Nanobody recognition of a Clostridiales anti-sigma regulatory factor

The site on this anti-sigma regulatory factor from a Clostridiales bacterium posed a mixed chemical problem. Its helices placed acidic side chains, which are costly to bury without polar partners, beside hydrophobic ones, which favor close cover. All structures and effects described here were computed rather than measured.

Target sequence: MNNDIITLIVPAKPEYVMIARLTSAAFASRLGFDVDQIEDIKMSVAEAIILILNQAVKPRELLIKFKHLNQDIHIDITGQGDWIETNISSQDIDHAQLSRYILGSMMDEVEFKTDNGIMRAICMHKGCGGSS

Starting nanobody: QVQLQESGGGLVQAGGSLRLSCKASGIIISDYIMTWYRQAPGKERELVALIINDRLADTVDSVKGRFTISRDNVQNTVYLEMNNLKPEDTAVYYCNAAKSLEYPWYWGQGTQVTVSS

In silico complex, binder last:
């Protein structure tokens, strides 16, 4: 049961979404997920980051952990560092509706960890589909 | 220049049907998450339906079984088939194209759907 953990720390900026997506794809591929499942995982990572960034406050950094546990991929995205006030638009609210729906559709389980109305972390997992 | 042009709205009696179209230019819709939102007077804009890639096309619970989203990649057009319309479906319907935060979201101007009793 000694499963590797990959940890990324990136600035909480849209420019770094691609690094998280590519890491998720590489890890999921190594774990035996198929092409469609990998696309779902990549999109879920991107949308989870979007949810954290599009709030009244956003963190300085994102801590992203990828774990292989019980034949599933587990992905924890946590905001850390100083949280700085942002300007929220009506577009951000619309985006959050979409992101939540996408996550629930593509991942087997999604947990939103909220503190004082601010989403601090998102924890999600997906099975390889062959768990029979 | 990116443009999303909705059409197909109008006045219809309860129980009736409408088909909304969203023709896109300046983007290739298969690269985007295409969605329909609606906004009733005095209400927040709400998600209605989304279509992503070839594997996910879905609607929110309140319209499940009555509305269907689809797309035609050759015509670069997204559709919302609306059946068994109810007065509570009355709203301005907006087409949206979204990608990651790295790219702006695009909105249409909206098309009015009015369902009379």
């Amino acid at each position: 049961m000694n499963n590797d953990i990959i940890t990324l720390i990136v600035p909480a900026k849209p420019e770094y979404v691609m690094i998280a997506r590519l890491t998720s794809a590489a890890f999921a591929s190594r774990l035996g997920f198929d092409v469609d499942q990998i696309e779902d995982i990549k999109m879920s990572v991107a949308e989870a980051i979007i949810l954290i960034l599009n709030q009244a406050v956003k963190p300085r950094e994102l801590l992203i952990k990828f774990k292989h546990l019980n034949q599933d991929i587990h992905i924890d995205i946590t905001g850390q560092g100083d949280w700085i006030e942002t300007n929220i638009s009506s577009q951000d609210i619309d985006h959050a509706q979409l992101s939540r729906y996408i996550l629930g559709s593509m991942m087997d389980e999604v947990e939103f960890k909220t503190d004082n109305g601010i989403m601090r972390a998102i924890c999600m997992h997906k099975g390889c589909g062959g768990s029979s | 220049q990116v443009q999303l042009q909705e059409s197909g709205g109008g006045l219809v009696q309860a129980g009736g049907s409408l088909r909304l179209s969203c023709k896109a230019s300046g983007i290739i819709i298969s690269d985007y998450i295409m969605t329909w939102y609606r906004q009733a007077p005095g209400k927040e804009r709400e998600l209605v339906a989304l279509i992503i890639n070839d594997r996910l096309a879905d609607t929110v619970d309140s319209v499940k079984g009555r509305f269907t989203i689809s797309r035609d990649n050759v015509q670069n057009t997204v559709y919302l088939e609306m059946n068994n319309l109810k007065p509570e479906d009355t709203a301005v319907y907006y087409c949206n194209a979204a990608k990651s935060l790295e790219y702006p979201w695009y909105w249409g101007q909206g098309t009015q759907v009015t369902v009379s009793s």

Residues were numbered sequentially along each chain, not by an antibody convention. Each round altered the reference, the best design so far. Residues belong to the nanobody unless marked as the target's.

Round 1. R55Y in CDR2 and W105R in CDR3 had a strongly negative predicted effect, and the start remained the reference. R55 had formed salt bridges with target D36 and D40, while W105 had covered target D94, H95 and L98. The variant could not be placed reliably, so its contacts offered no explanation.

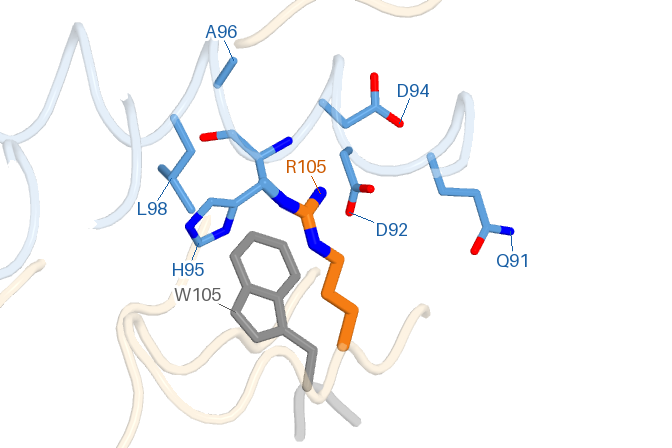
W105R near target D94, H95 and L98, with the old side chain gray, the new one orange and target residues blue. Dashes in these pictures mark polar contacts in a single prediction; the discussion ignores those that don't recur across predictions.

Round 2. The predicted effect of L56H in CDR2 and P104I in CDR3 was positive, and both entered the reference. L56 had rested against target S105. Histidine added hydrogen bonds to target D40 and the S105 backbone, and reached target M106. Position 104 made no lasting contact either way, so the gain plausibly came from a ring suited to both polar and nonpolar neighbors.

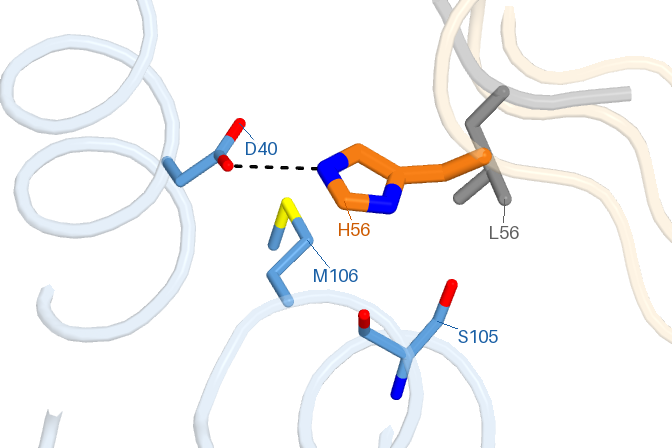
L56H beside target D40, S105 and M106.

Round 3. S100T and W105M, both in CDR3, gave a positive predicted effect and were carried forward. Threonine kept serine's hydrogen bond to target E47, lost the one to H95, and added packing against E47 and L98, perhaps through its extra methyl group. Methionine touched the same target residues as tryptophan: Q91, D94, H95 and L98.

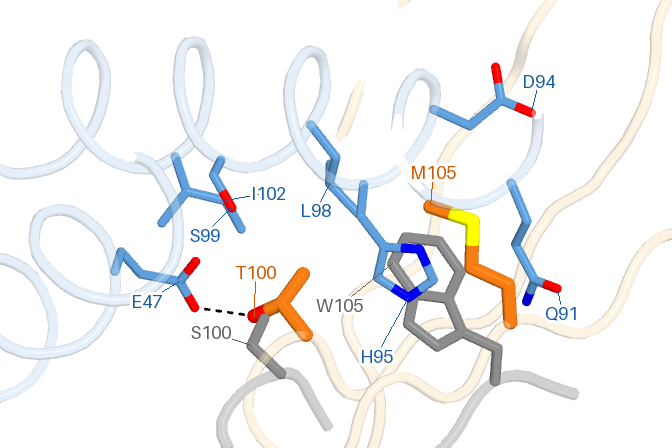
S100T and W105M among target E47, D94, H95 and L98.

Round 4. For R55S and A57Y in CDR2, the predicted effect was negative, and neither was kept. Serine lost arginine's salt bridges to target D36 and D40, and position 57 stayed clear of the target. A short, neutral side chain probably left the acidic pair poorly served.

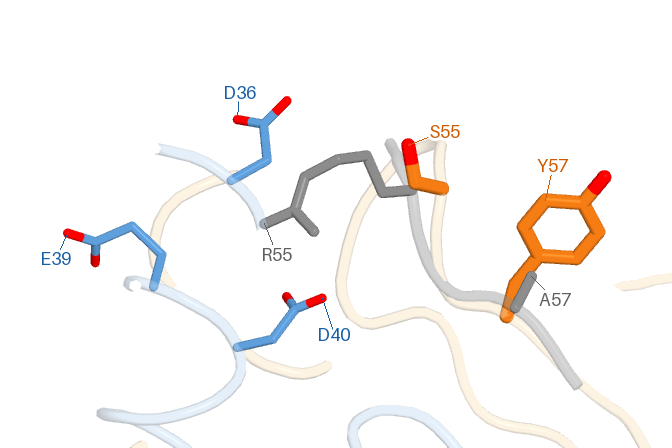
R55S and A57Y, shown with target D36, E39 and D40.

Round 5. T100R and Y103R in CDR3 left the prediction essentially unchanged, and the reference stood. Hydrogen bonds to target E47 and D92, respectively, became salt bridges, but I33 lost contact with target M43, and L101 with target A46. The lost packing and the cost of desolvating charges may have offset the new ion pairs.

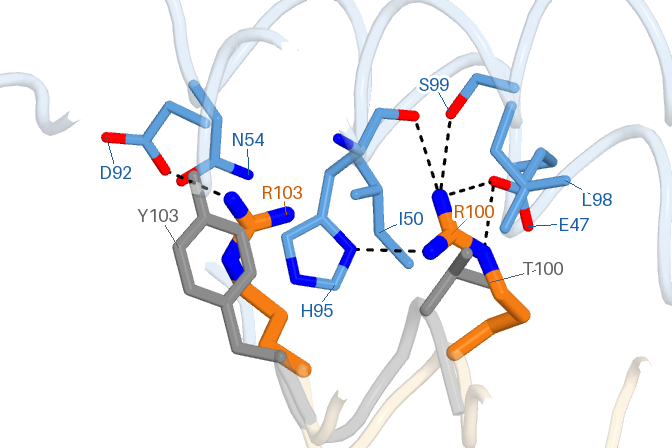
T100R and Y103R near target E47, D92 and H95.

Round 6. Combining I52Y in CDR2 with Y103Q produced a negative predicted effect, so the reference held. I52 had packed against target M43, I102 and M106, whereas tyrosine missed I102. Q103 hydrogen-bonded to target N54 and Q91 but gave up the bond to D92 and some packing. The new polar contacts apparently did not repay these losses.

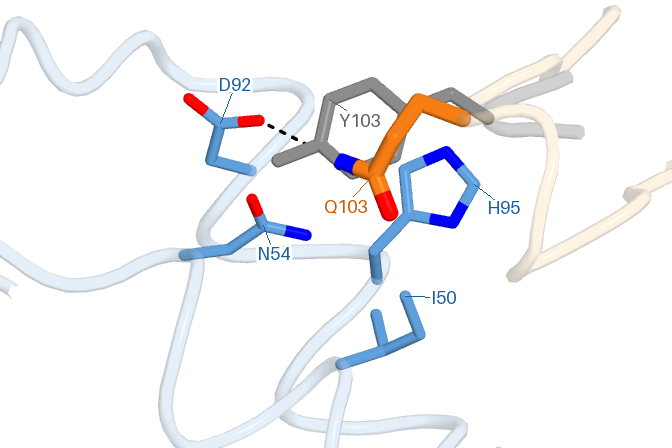
Y103Q with target I50, N54, D92 and H95.

Round 7. With L50A and D58N in CDR2, the predicted effect was positive, establishing a new reference. Alanine still touched target Y101, though no longer I102. D58 had only grazed target S105, whereas N58 hydrogen-bonded through its backbone to target Y101. Framework Y37 and R45 regained contacts with target D94 and Q97, respectively. Less bulk or less negative charge may have let the nanobody settle better.

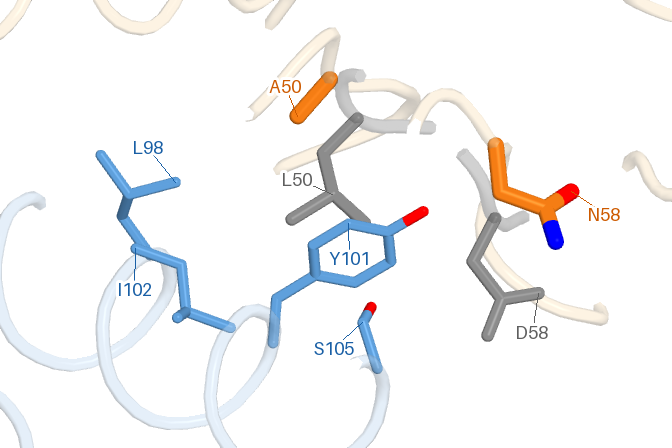
L50A and D58N near target Y101, I102 and S105.

Round 8. H56F and M105Q had a large negative predicted effect and were discarded. Phenylalanine retained contact with target M106 but could not supply histidine's hydrogen bond to D40. The more polar Q105 kept target H95 while losing D94 and L98, and Y103 lost its bond to target D92.

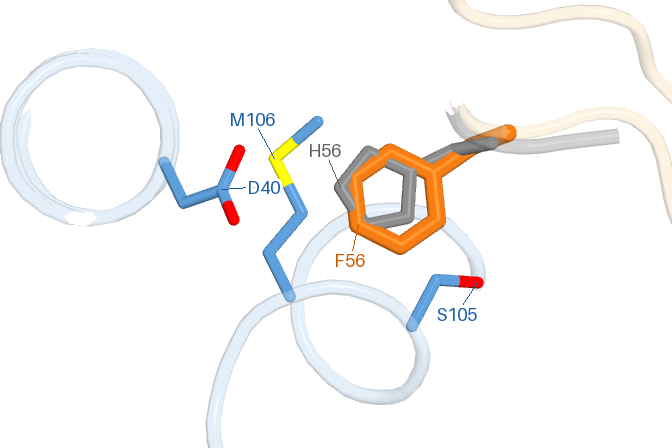
H56F alongside target D40, S105 and M106.

Round 9. The predicted effect of A50L with I52L was strongly negative, leaving the reference in place. L50 touched target Y101, as alanine had. L52 kept target I102 and M106 but lost M43 and Y101, and the framework contacts regained in round 7 disappeared. Since hydrophobic character was preserved, shape was the likelier cause.

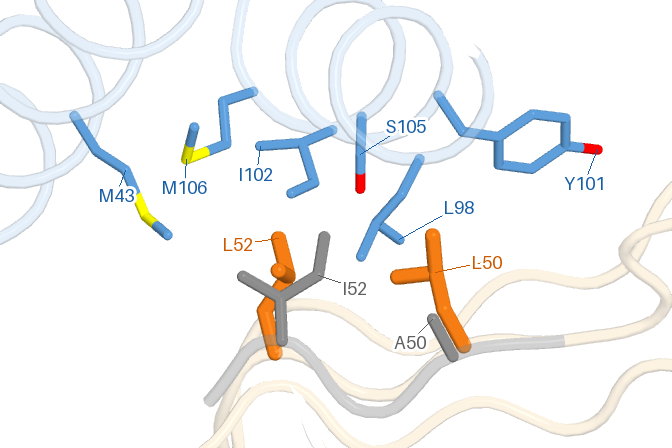
A50L and I52L facing target M43, Y101, I102 and M106.

Round 10. R55K and I104M were about neutral in predicted effect and were not adopted. Lysine still lay against target D36 but formed neither of arginine's salt bridges, while residue 104 only brushed target H95 before and after. A positive charge near the acids may have sufficed without direct pairing.

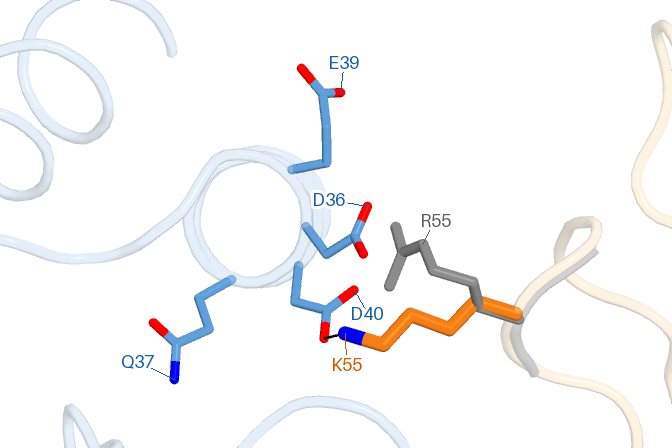
R55K near target D36, E39 and D40.

Round 11. H56K together with M105S gave a negative predicted effect, and both were dropped. Lysine exchanged the hydrogen bond to target D40 for a salt bridge and still touched target M106. Serine lost all of methionine's packing on target D94, H95 and L98, and Y103 again released target D92. These losses plausibly outweighed the ion pair.

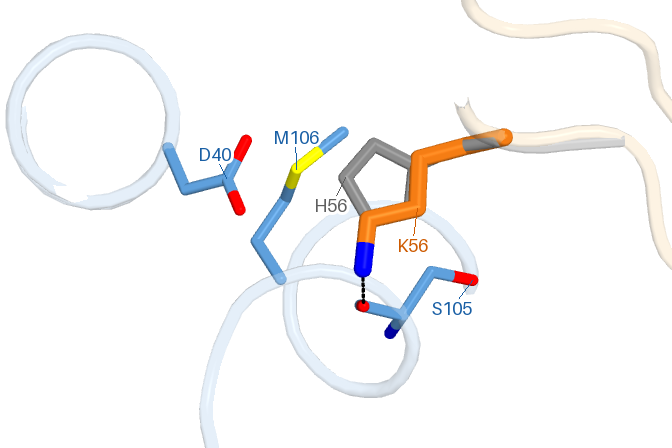
H56K with target D40, S105 and M106.

Round 12. For I52D and I104L, the predicted effect was negative, and the reference was retained. Isoleucine 52 had contacted target M43, Y101, I102 and M106, but aspartate merely skimmed M106. Residue 104 remained marginal to target H95. A short, charged group probably made a poor cover for this hydrophobic patch.

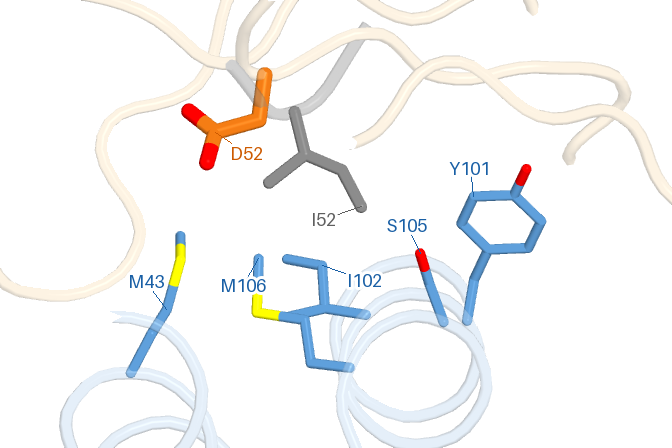
I52D opposite target M43, Y101, I102 and M106.

Round 13. A strongly negative predicted effect followed A50V and R55W, which were set aside. Tryptophan packed against target D36 and E39 and hydrogen-bonded to D40, but the charge and salt bridges were gone. Valine still touched target Y101, while I52 lost that contact and framework contacts thinned. Lost charge and crowding could both have contributed.

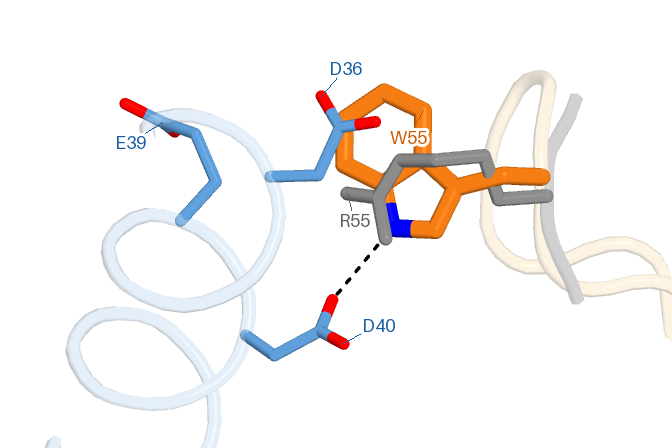
R55W beside target D36, E39 and D40.

Round 14. H56T with M105Q was negative in predicted effect, and the reference stayed. Threonine touched target M106 but not D40, and glutamine only grazed target D94 and H95. Round 8 had also carried M105Q and fared worse, suggesting that phenylalanine suited position 56 less well than the smaller, polar threonine.

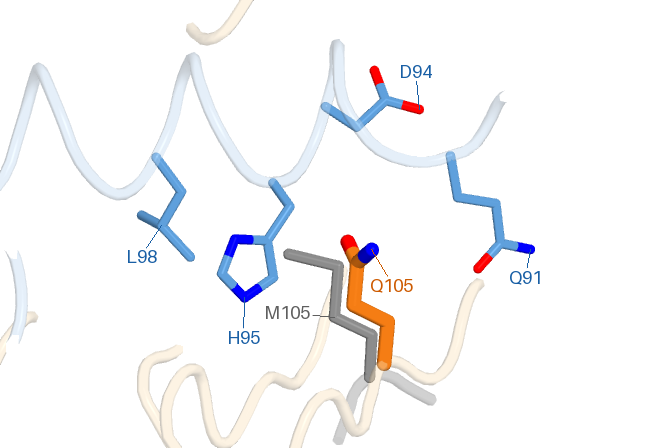
M105Q near target D94, H95 and L98.

Round 15. The predicted effect of R55E and N58W was large and negative, and neither was retained. Glutamate placed a like charge beside target D36, where arginine had formed a salt bridge. Tryptophan traded the backbone hydrogen bond to target Y101 for packing on Y101, I102 and S105, while A50 and I52 lost contacts. Repulsion and displacement of neighbors were both plausible causes.

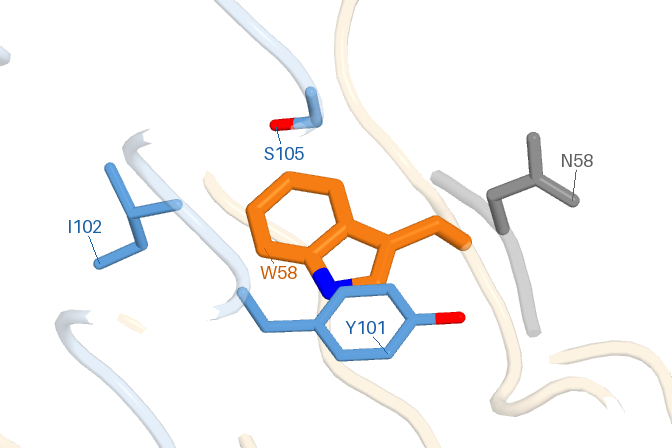
N58W with target Y101, I102 and S105.

The best design was the reference from round 7, carrying L50A, L56H, D58N, S100T, P104I and W105M. It had a confidently modelled interface and a strongly positive predicted effect relative to the start.

Final nanobody: QVQLQESGGGLVQAGGSLRLSCKASGIIISDYIMTWYRQAPGKERELVAAIINDRHANTVDSVKGRFTISRDNVQNTVYLEMNNLKPEDTAVYYCNAAKTLEYIMYWGQGTQVTVSS

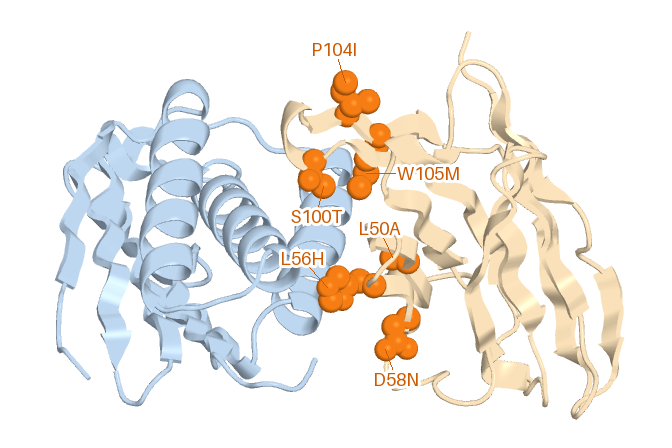
The final complex, with the target pale blue, the nanobody pale orange and side chains differing from the start as orange spheres.

Because replacements came in pairs, individual preferences remained inferences. The predictions favored a positive charge at 55 facing target D36 and D40, histidine at 56 spanning target D40 and M106, and isoleucine at 52 on the hydrophobic patch around target M43 and I102. They also favored alanine at 50 paired with asparagine at 58 beside target Y101, and methionine at 105 over target H95 and L98. T100 and Y103 supplied hydrogen bonds to target E47 and D92, where arginines did about as well, while framework Y37, R45 and L47 held target D94 and Q97. The predictions argued against neutral or acidic residues at 55, phenylalanine at 56, added bulk at 50, altered shape or charge at 52, and polar side chains at 105.